# Designing a minibinder against ribosomal protein uL29

The target is the bacterial large ribosomal subunit protein uL29.

Target sequence: MKTFQLRELSEKDLQITLKNNVDALENYRFQHATGQLENYKAVANAKKTIAKVKTLLREKELNINNKKKK

Starting binder sequence: SRKERILEIYEDFYDEIIDAQADFIVKIDEADYEYEQNGHKDPSAYKRQLKYNAEKFEEEILELIREFHEKVKEVVEKEEEEES

A model of the two together, with the target as the first chain:
């Protein structure tokens, strides 16, 4: 999911997205350790989403979204 | 307005930078994982992979800057044509 799409989400929805991707990443790592993981690209995608969502949540916490207004 | 259009172009550029940084972080994590999984057998190959990842990230950032510049240039040139 691209950053501009994630910006459409509320803070609550961003936190839900973060939790879901962290949980998914843990499950993918268990599947990899047991040889059951077939889609290794899903691990990379989860990591990318986590990084982007953390960035956006930090922006909201620090109130630095001012760039959109001016 | 011109100001609003330029601010939208800048916001898109900023978000594309965030996307590129996320991709780069994952590439570094993948290189670290592979080096660890093969018992640190080939440190020269690992270093080459890190350098390659950094070079690709730099190329992507430079391309985003060129695209940003061209979009802003188009907005300015169109308004000059309309005003003349």
């Amino acid at each position: 999911m691209k950053t501009f799409q994630l910006r459409e989400l509320s803070e609550k929805d961003l936190q839900i997205t973060l939790k879901n991707n962290v949980d998914a990443l843990e499950n993918y790592r268990f599947q990899h350790a047991t040889g059951q993981l077939e889609n290794y690209k899903a691990v990379a995608n989860a990591k990318k989403t986590i990084a982007k969502v953390k960035t956006l949540l930090r922006e909201k916490e620090l109130n630095i979204n001012n760039k959109k207004k001016k | 307005s011109r100001k609003e259009r330029i601010l939208e172009i800048y916001e898109d550029f900023y978000d594309e930078i965030i996307d590129a940084q996320a991709d780069f972080i994952v590439k570094i994590d993948e290189a670290d994982y592979e080096y660890e999984q093969n018992g640190h057998k080939d440190p020269s190959a690992y270093k080459r992979q890190l350098k390659y990842n950094a070079e690709k990230f730099e190329e992507e950032i430079l391309e985003l800057i060129r695209e940003f510049h061209e979009k802003v240039k188009e907005v300015v040139e169109k308004e000059e044509e309309e005003e003349s």

Every structure and outcome below reflects how a prediction model sees the interface, and none is a laboratory measurement.

## Step 1

What does Y14F+D15E, a conservative pair in the binder's first helix, do to the starting design?

Prediction: It comes out far behind, so the starting design remains the reference. Binder Tyr14 hydrogen-bonds to target Glu59, and binder Asp15 forms a salt bridge with target Arg7 while resting against Thr3. Phenylalanine removes the hydroxyl and glutamate lengthens the acidic side chain. Either could matter, but the variant cannot be placed reliably on the target.

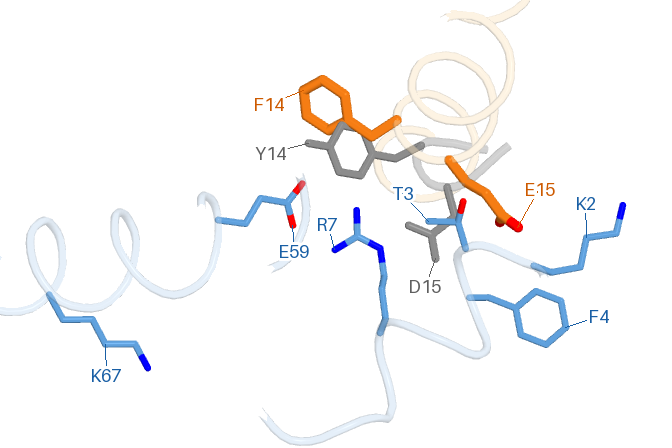
Y14F+D15E near target Thr3, Arg7 and Glu59, with old side chains in gray, new ones in orange and target residues in blue. In every panel, a dashed line is a polar contact in that particular model; only those that persist from model to model count as bonds in the text.

## Step 2

How does the binder fare with Y14V+D15Q+Y33S?

Prediction: The combination is computed to be highly unfavorable, with no dependable binding arrangement. Valine cannot reproduce the hydrogen bond to target Glu59, glutamine has no charge to pair with target Arg7, and serine may be too short to replace binder Tyr33's hydrogen bond to target His32. Their separate costs are unknown.

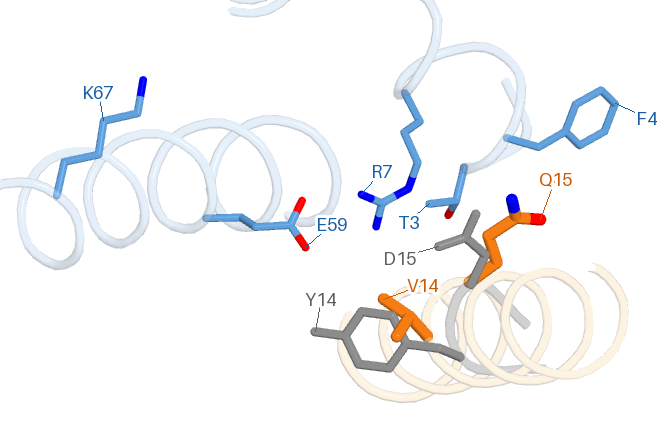
Y14V and D15Q beside target Thr3, Arg7 and Glu59.

## Step 3

What happens when E11I replaces an acid early in the first helix with a hydrophobic side chain?

Prediction: The binder is predicted to bind more tightly, and E11I is carried forward in a new reference. Binder Glu11 lies against target Lys68, whereas Ile11 meets target Arg7 and Lys67. Binder Ile18 also gains contact with target Lys52. Arginine and lysine have long hydrocarbon stems beneath their charges, which plausibly give isoleucine a suitable surface.

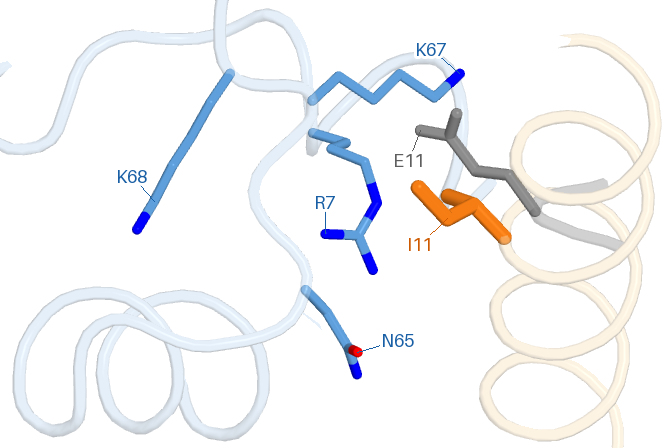
E11I among target Arg7, Asn65, Lys67 and Lys68.

## Step 4

Farther along the same helix, what is the effect of D29Y?

Prediction: It comes out behind the reference and is dropped. Binder Asp29 only grazes target Lys47, while tyrosine spreads across target Tyr40, Val43, Ala44 and Lys47, and binder Ile11 adds a contact with target Asn65. These additions do not explain the result. Perhaps a negative charge near Lys47 is worth more than the extra packing.

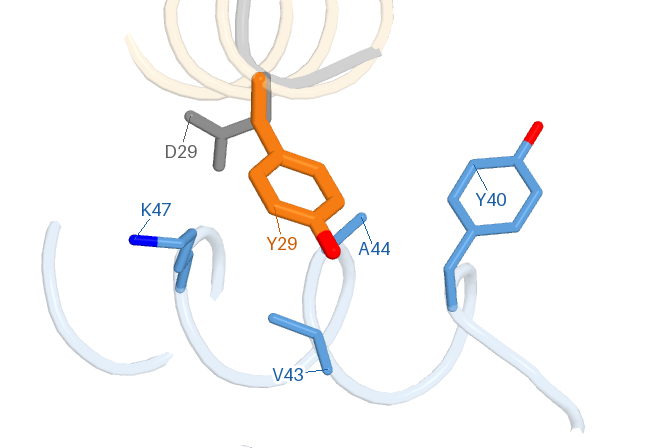
D29Y with target Tyr40, Val43, Ala44 and Lys47, the old binder overlaid on the new pose.

## Step 5

What follows from I11E+D19Y, which restores one acid and replaces another?

Prediction: The pair is predicted to destabilize the complex greatly, leaving its geometry uncertain. Binder Asp19 touches target Lys2, hydrogen-bonds to both the backbone and side chain of target Thr3, and forms a salt bridge with target Lys52. A bulky, neutral tyrosine is unlikely to sustain that network. The reversion gives up Ile11, but the starting design has a defined interface with Glu11, so suspicion falls mainly on D19Y.

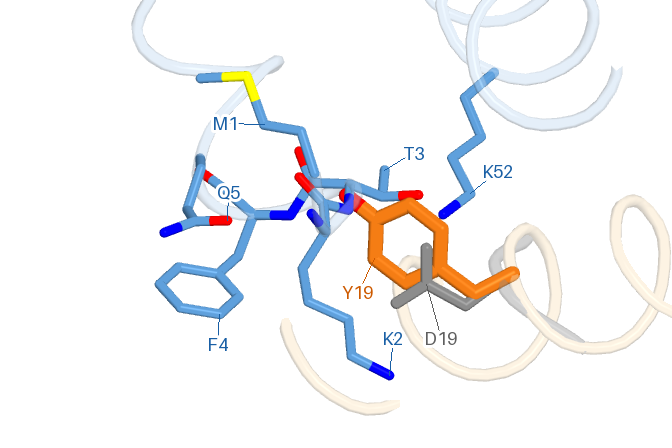
D19Y overlaid on the reference pose, near target Lys2, Thr3 and Lys52.

## Step 6

How does the interface respond to V26D+Y33Q?

Prediction: Binding is predicted to be much weaker, and no trustworthy placement emerges. Binder Val26 sits against target Ala44 and Lys48, while binder Tyr33 now only brushes target His32. Partly burying an aspartate beside alanine may cost more than nearby lysines repay, although this step does not separate the two substitutions.

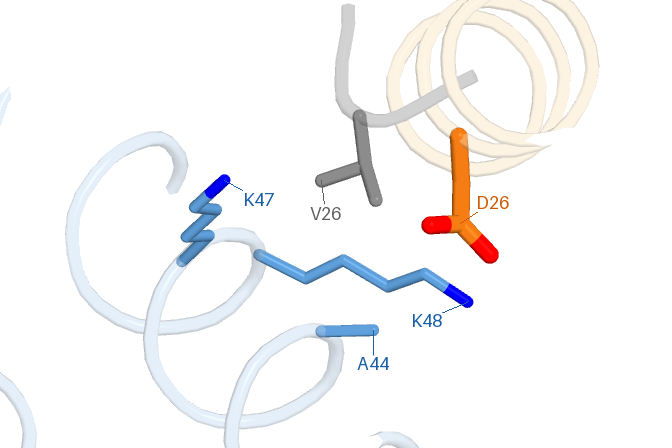
V26D facing target Ala44, Lys47 and Lys48.

## Step 7

What about D15F+I18T, at positions one helical turn apart?

Prediction: This variant falls far behind, without a settled position on the target. Phenylalanine cannot keep binder Asp15's salt bridge to target Arg7. Threonine offers less hydrophobic surface than binder Ile18, which nestles among target Thr3, Lys52 and Thr55. Both losses could contribute.

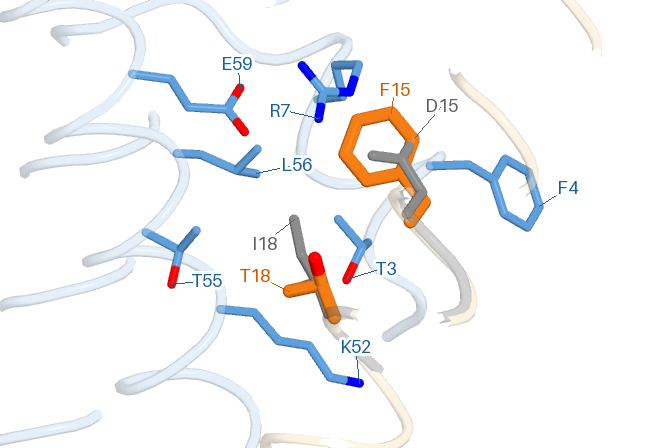
D15F+I18T overlaid on the reference pose, with target Thr3, Arg7, Lys52 and Thr55.

## Step 8

What does D15E do by itself?

Prediction: It is predicted to be very harmful. Binder Asp15 contacts target Thr3 and pairs with target Arg7, but with glutamate the model finds no convincing complex. The charge is unchanged and the side chain is just one methylene longer, so this site appears to depend on aspartate's exact reach. D15E alone could therefore account for step 1.

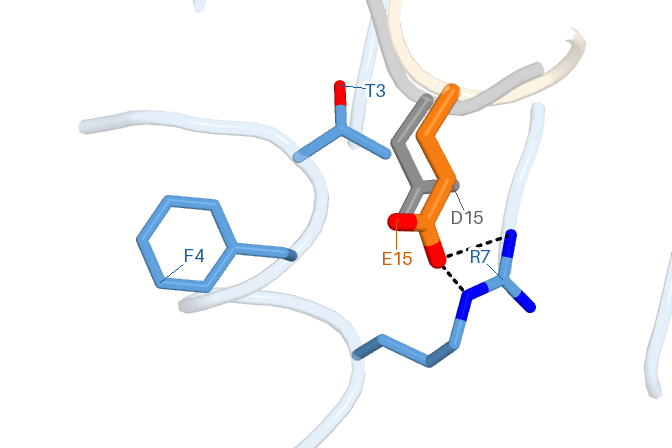
D15E next to target Thr3, Phe4 and Arg7.

## Step 9

Where does I11M+D15Q leave the design?

Prediction: It ends up far behind the reference, too uncertainly placed for new contacts to be read. Methionine keeps a hydrophobic group where binder Ile11 meets target Arg7 and Lys67. Glutamine changes both the length and the charge of binder Asp15 and, given step 8, is the likelier cause.

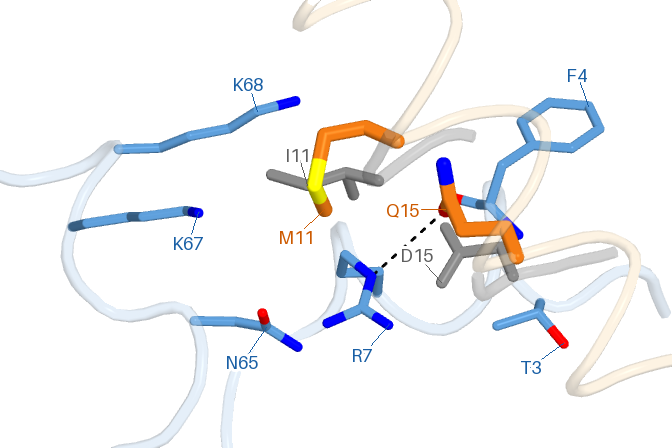
I11M+D15Q alongside target Thr3, Arg7, Lys67 and Lys68.

## Step 10

What comes of Y14K+D19W?

Prediction: The pair is computed to be strongly unfavorable and yields no reliable complex. In the reference, binder Tyr14 leans on target Asn65, and binder Asp19 links target Thr3 and Lys52. Tryptophan cannot supply that compact carboxylate, which echoes step 5, though the effect of lysine at position 14 remains unresolved.

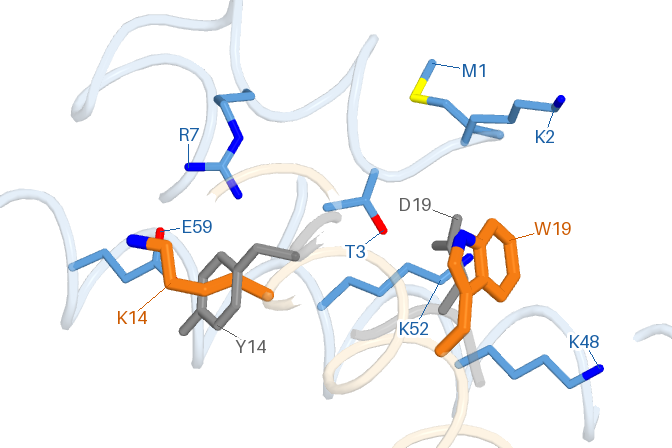
Y14K+D19W with target Thr3, Arg7, Lys52 and Glu59.

## Step 11

How does E8N+Y14R, which makes the first helix less negative, compare with the reference?

Prediction: It comes out ahead, and both substitutions join the reference. Binder Arg14 forms a salt bridge with target Glu59 in place of tyrosine's contact with target Asn65. Binder Glu8 has no consistent partner, but Asn8 meets target Lys67 and hydrogen-bonds to the backbone of Lys68. Binder Glu4 also reaches target Lys68, and binder Ile11 adds target Asn65 and Asn66. The gain may come from the new charge pair, fuller contact with the target's C-terminal tail, or both.

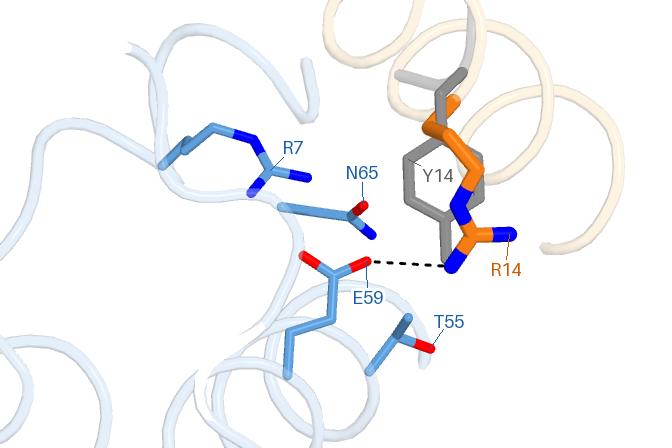
Y14R near target Arg7, Thr55, Glu59 and Asn65.

## Step 12

What results from L7N+Q21R+E30F, spread along the first helix?

Prediction: The trio is predicted to stabilize the complex and becomes part of the reference. Binder Leu7 merely skims target Asn66, whereas Asn7 hydrogen-bonds to target Asn65. Binder Phe30 rests against target Tyr40, replacing glutamate's faint contact with Ala44. Binder Arg21 lightly meets target Ala51 and Thr55, where glutamine has no regular contact.

Contacts along the tail also shift: binder Glu4 moves to target Lys69, and binder Asn8 now lies against target Lys68 and bonds to the backbone of Lys69. The added hydrogen bond and the aromatic contact are both plausible contributors, but neither is isolated.

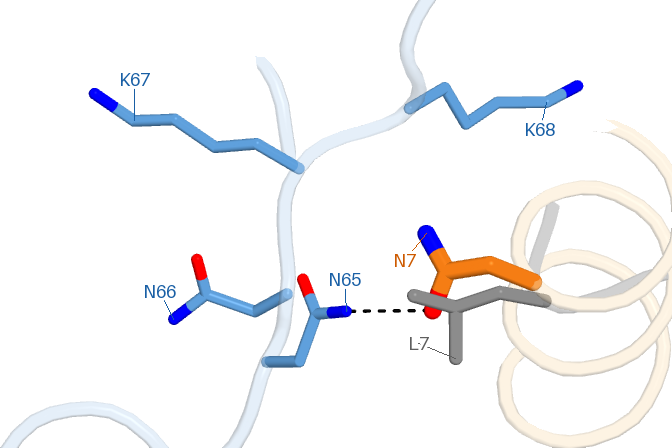
L7N beside target Asn65, Asn66, Lys67 and Lys68.

## Step 13

What does D19Q+A22Y do in the middle of the helix?

Prediction: The variant is predicted to bind far more weakly, with no clear docking arrangement. Glutamine removes the charge that binder Asp19 presents to target Lys52. Binder Ala22 fits against target Lys48 and Lys52, where a tyrosine ring may crowd the two helices. Either change might be enough.

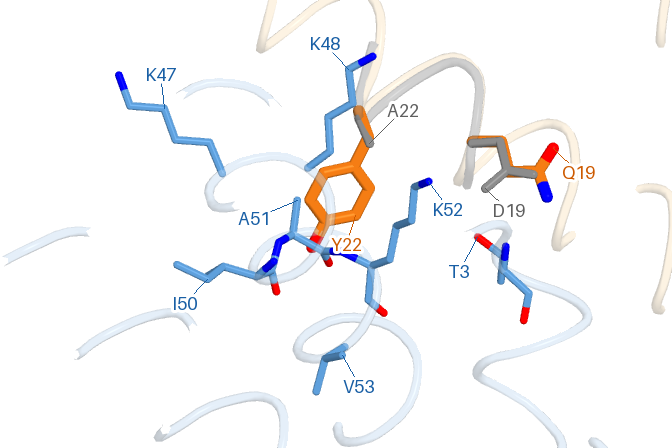
D19Q+A22Y overlaid on the reference pose, among target Thr3, Lys48, Ala51 and Lys52.

## Step 14

What if D15G+D19T exchanges two aspartates for small neutral residues?

Prediction: The exchange is predicted to be severely destabilizing, and the binder's position becomes indeterminate. In the reference, binder Asp15 contacts target Thr3, Phe4 and Arg7, and binder Asp19 contacts target Lys2, Thr3 and Lys52. Neither replacement can form a salt bridge, suggesting that compact size alone cannot satisfy this patch.

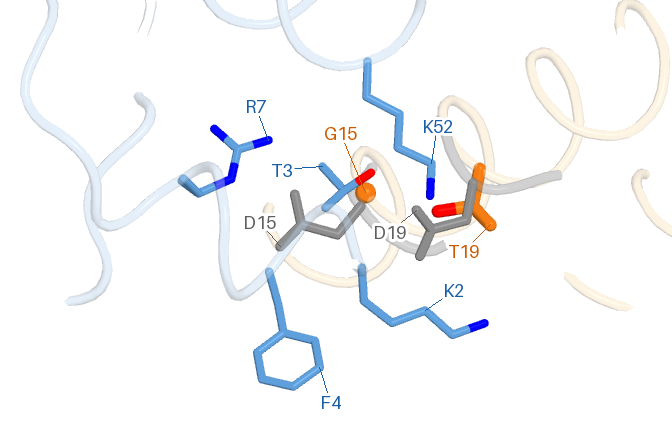
D15G+D19T overlaid on the reference pose, with target Thr3, Phe4, Arg7 and Lys52.

## Step 15

How does I25L+Y33E affect the complex?

Prediction: The pair is predicted to be helpful, and the reference takes on both. Binder Tyr33 lies against target His32, while Glu33 instead forms a salt bridge with target Lys47, which binder Val26 now touches too. Binder Leu25 loses isoleucine's marginal contact with target Ala51. The new charge pair is the more obvious explanation, though leucine's greater helix propensity could also help.

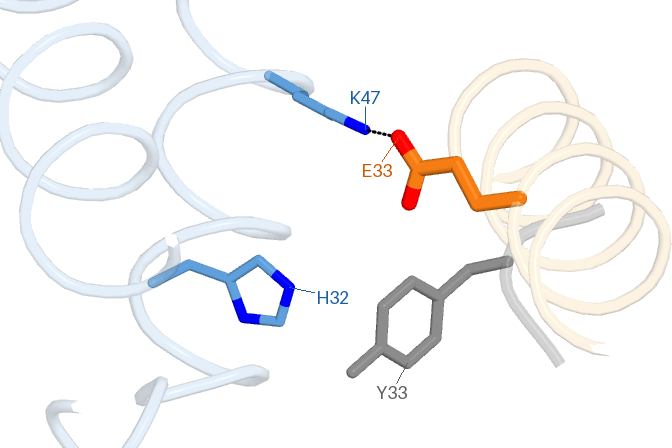
Y33E with target His32 and Lys47.

## Step 16

What happens when A22D places an acid beside two target lysines?

Prediction: It comes out far behind. Binder Asp22 keeps alanine's contact with target Lys48 and even forms a salt bridge with Lys52. However, binder Asn7 loses its hydrogen bond to target Asn65, and binder Val26 and Glu33 both lose target Lys47. The larger, charged side chain probably disturbs how the helix sits, so one local gain costs contacts toward both ends.

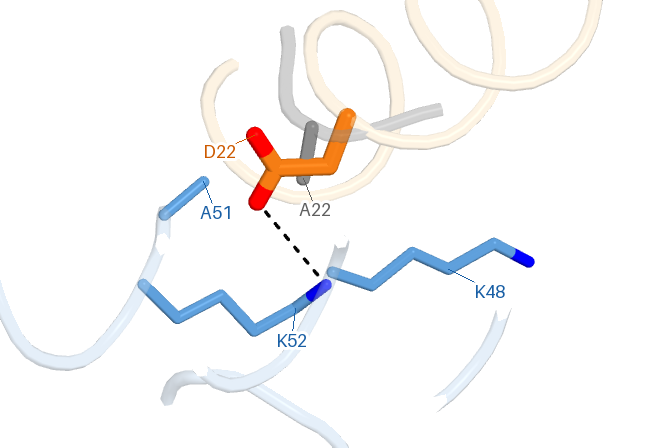
A22D facing target Lys48, Ala51 and Lys52.

## Step 17

What is the outcome of D12N+R21M+A22E?

Prediction: The set is computed to be very unfavorable, with no well-defined complex. Asparagine removes the charge behind binder Asp12's salt bridge to target Lys68, and methionine replaces binder Arg21, which only grazes target Ala51 and Thr55. Glutamate at binder position 22 may repeat the problem of step 16, but the blame cannot be divided here.

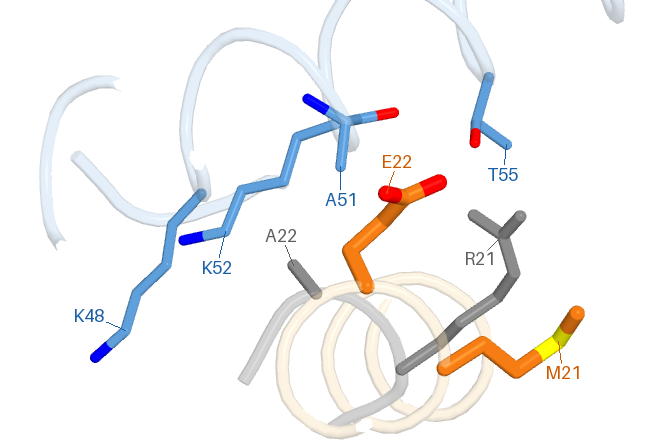
R21M and A22E overlaid on the reference pose, near target Lys48, Ala51, Lys52 and Thr55.

## Step 18

How does F30I+Q37G, toward the far end of the helix, turn out?

Prediction: It is predicted to be harmless, finishing about level, and the reference is unchanged. By now binder Phe30 makes only glancing contact with target Tyr40, as does binder Gln37 with target His32. Neither replacement keeps a lasting contact, which suggests these peripheral positions contribute little in this design.

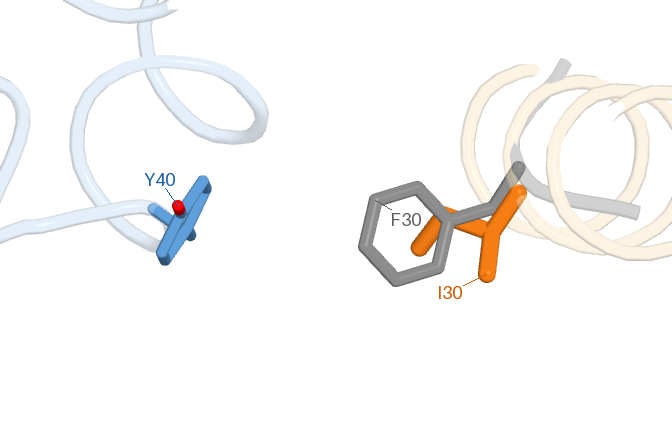
F30I beside target Tyr40.

## Which design comes out best?

The reference from step 15 is best, coming out far ahead of the start in the prediction, with a confidently modelled interface. It carries L7N+E8N+E11I+Y14R+Q21R+I25L+E30F+Y33E.

Final binder sequence: SRKERINNIYIDFRDEIIDARADFLVKIDFADEEYEQNGHKDPSAYKRQLKYNAEKFEEEILELIREFHEKVKEVVEKEEEEES

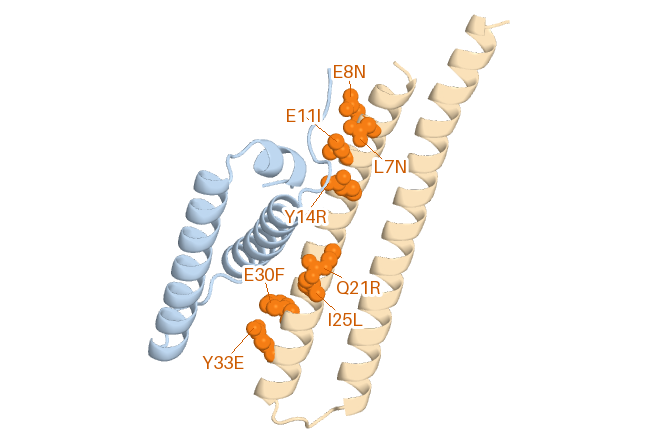
The whole final complex, with the target in pale blue, the binder in pale orange and side chains that differ from the start as orange spheres.

## What does this target want from a binder?

The predictions favor one long helix that presents well-placed acids and compact hydrophobic side chains to a largely basic surface. At its center, binder Asp15 pairs with target Arg7, and binder Asp19 joins target Thr3 to Lys52. Every variant that alters either falls far behind, including a lone glutamate at position 15. Binder Ile18, Ala22 and Val26 supply close packing along the target helix from Ala44 to Thr55, though positions 18 and 26 are changed only alongside others. Binder Asp23 pairs with target Lys48, and binder Asp29 and Glu33 with target Lys47.

Toward the target's tail, the predictions favor hydrophobic isoleucine at binder position 11. They also favor combinations that bring in binder Asn7 and Asn8 for hydrogen bonds and Arg14 for target Glu59, while binder Asp12 pairs with target Lys68.

They argue against lengthening or neutralizing the central aspartates, replacing Ala22 with an acid or probably anything bulky, and trading Asp29 for tyrosine. An added salt bridge or broader contact is not enough to make a substitution favorable, and has to be weighed against what it removes, both locally and along the helix.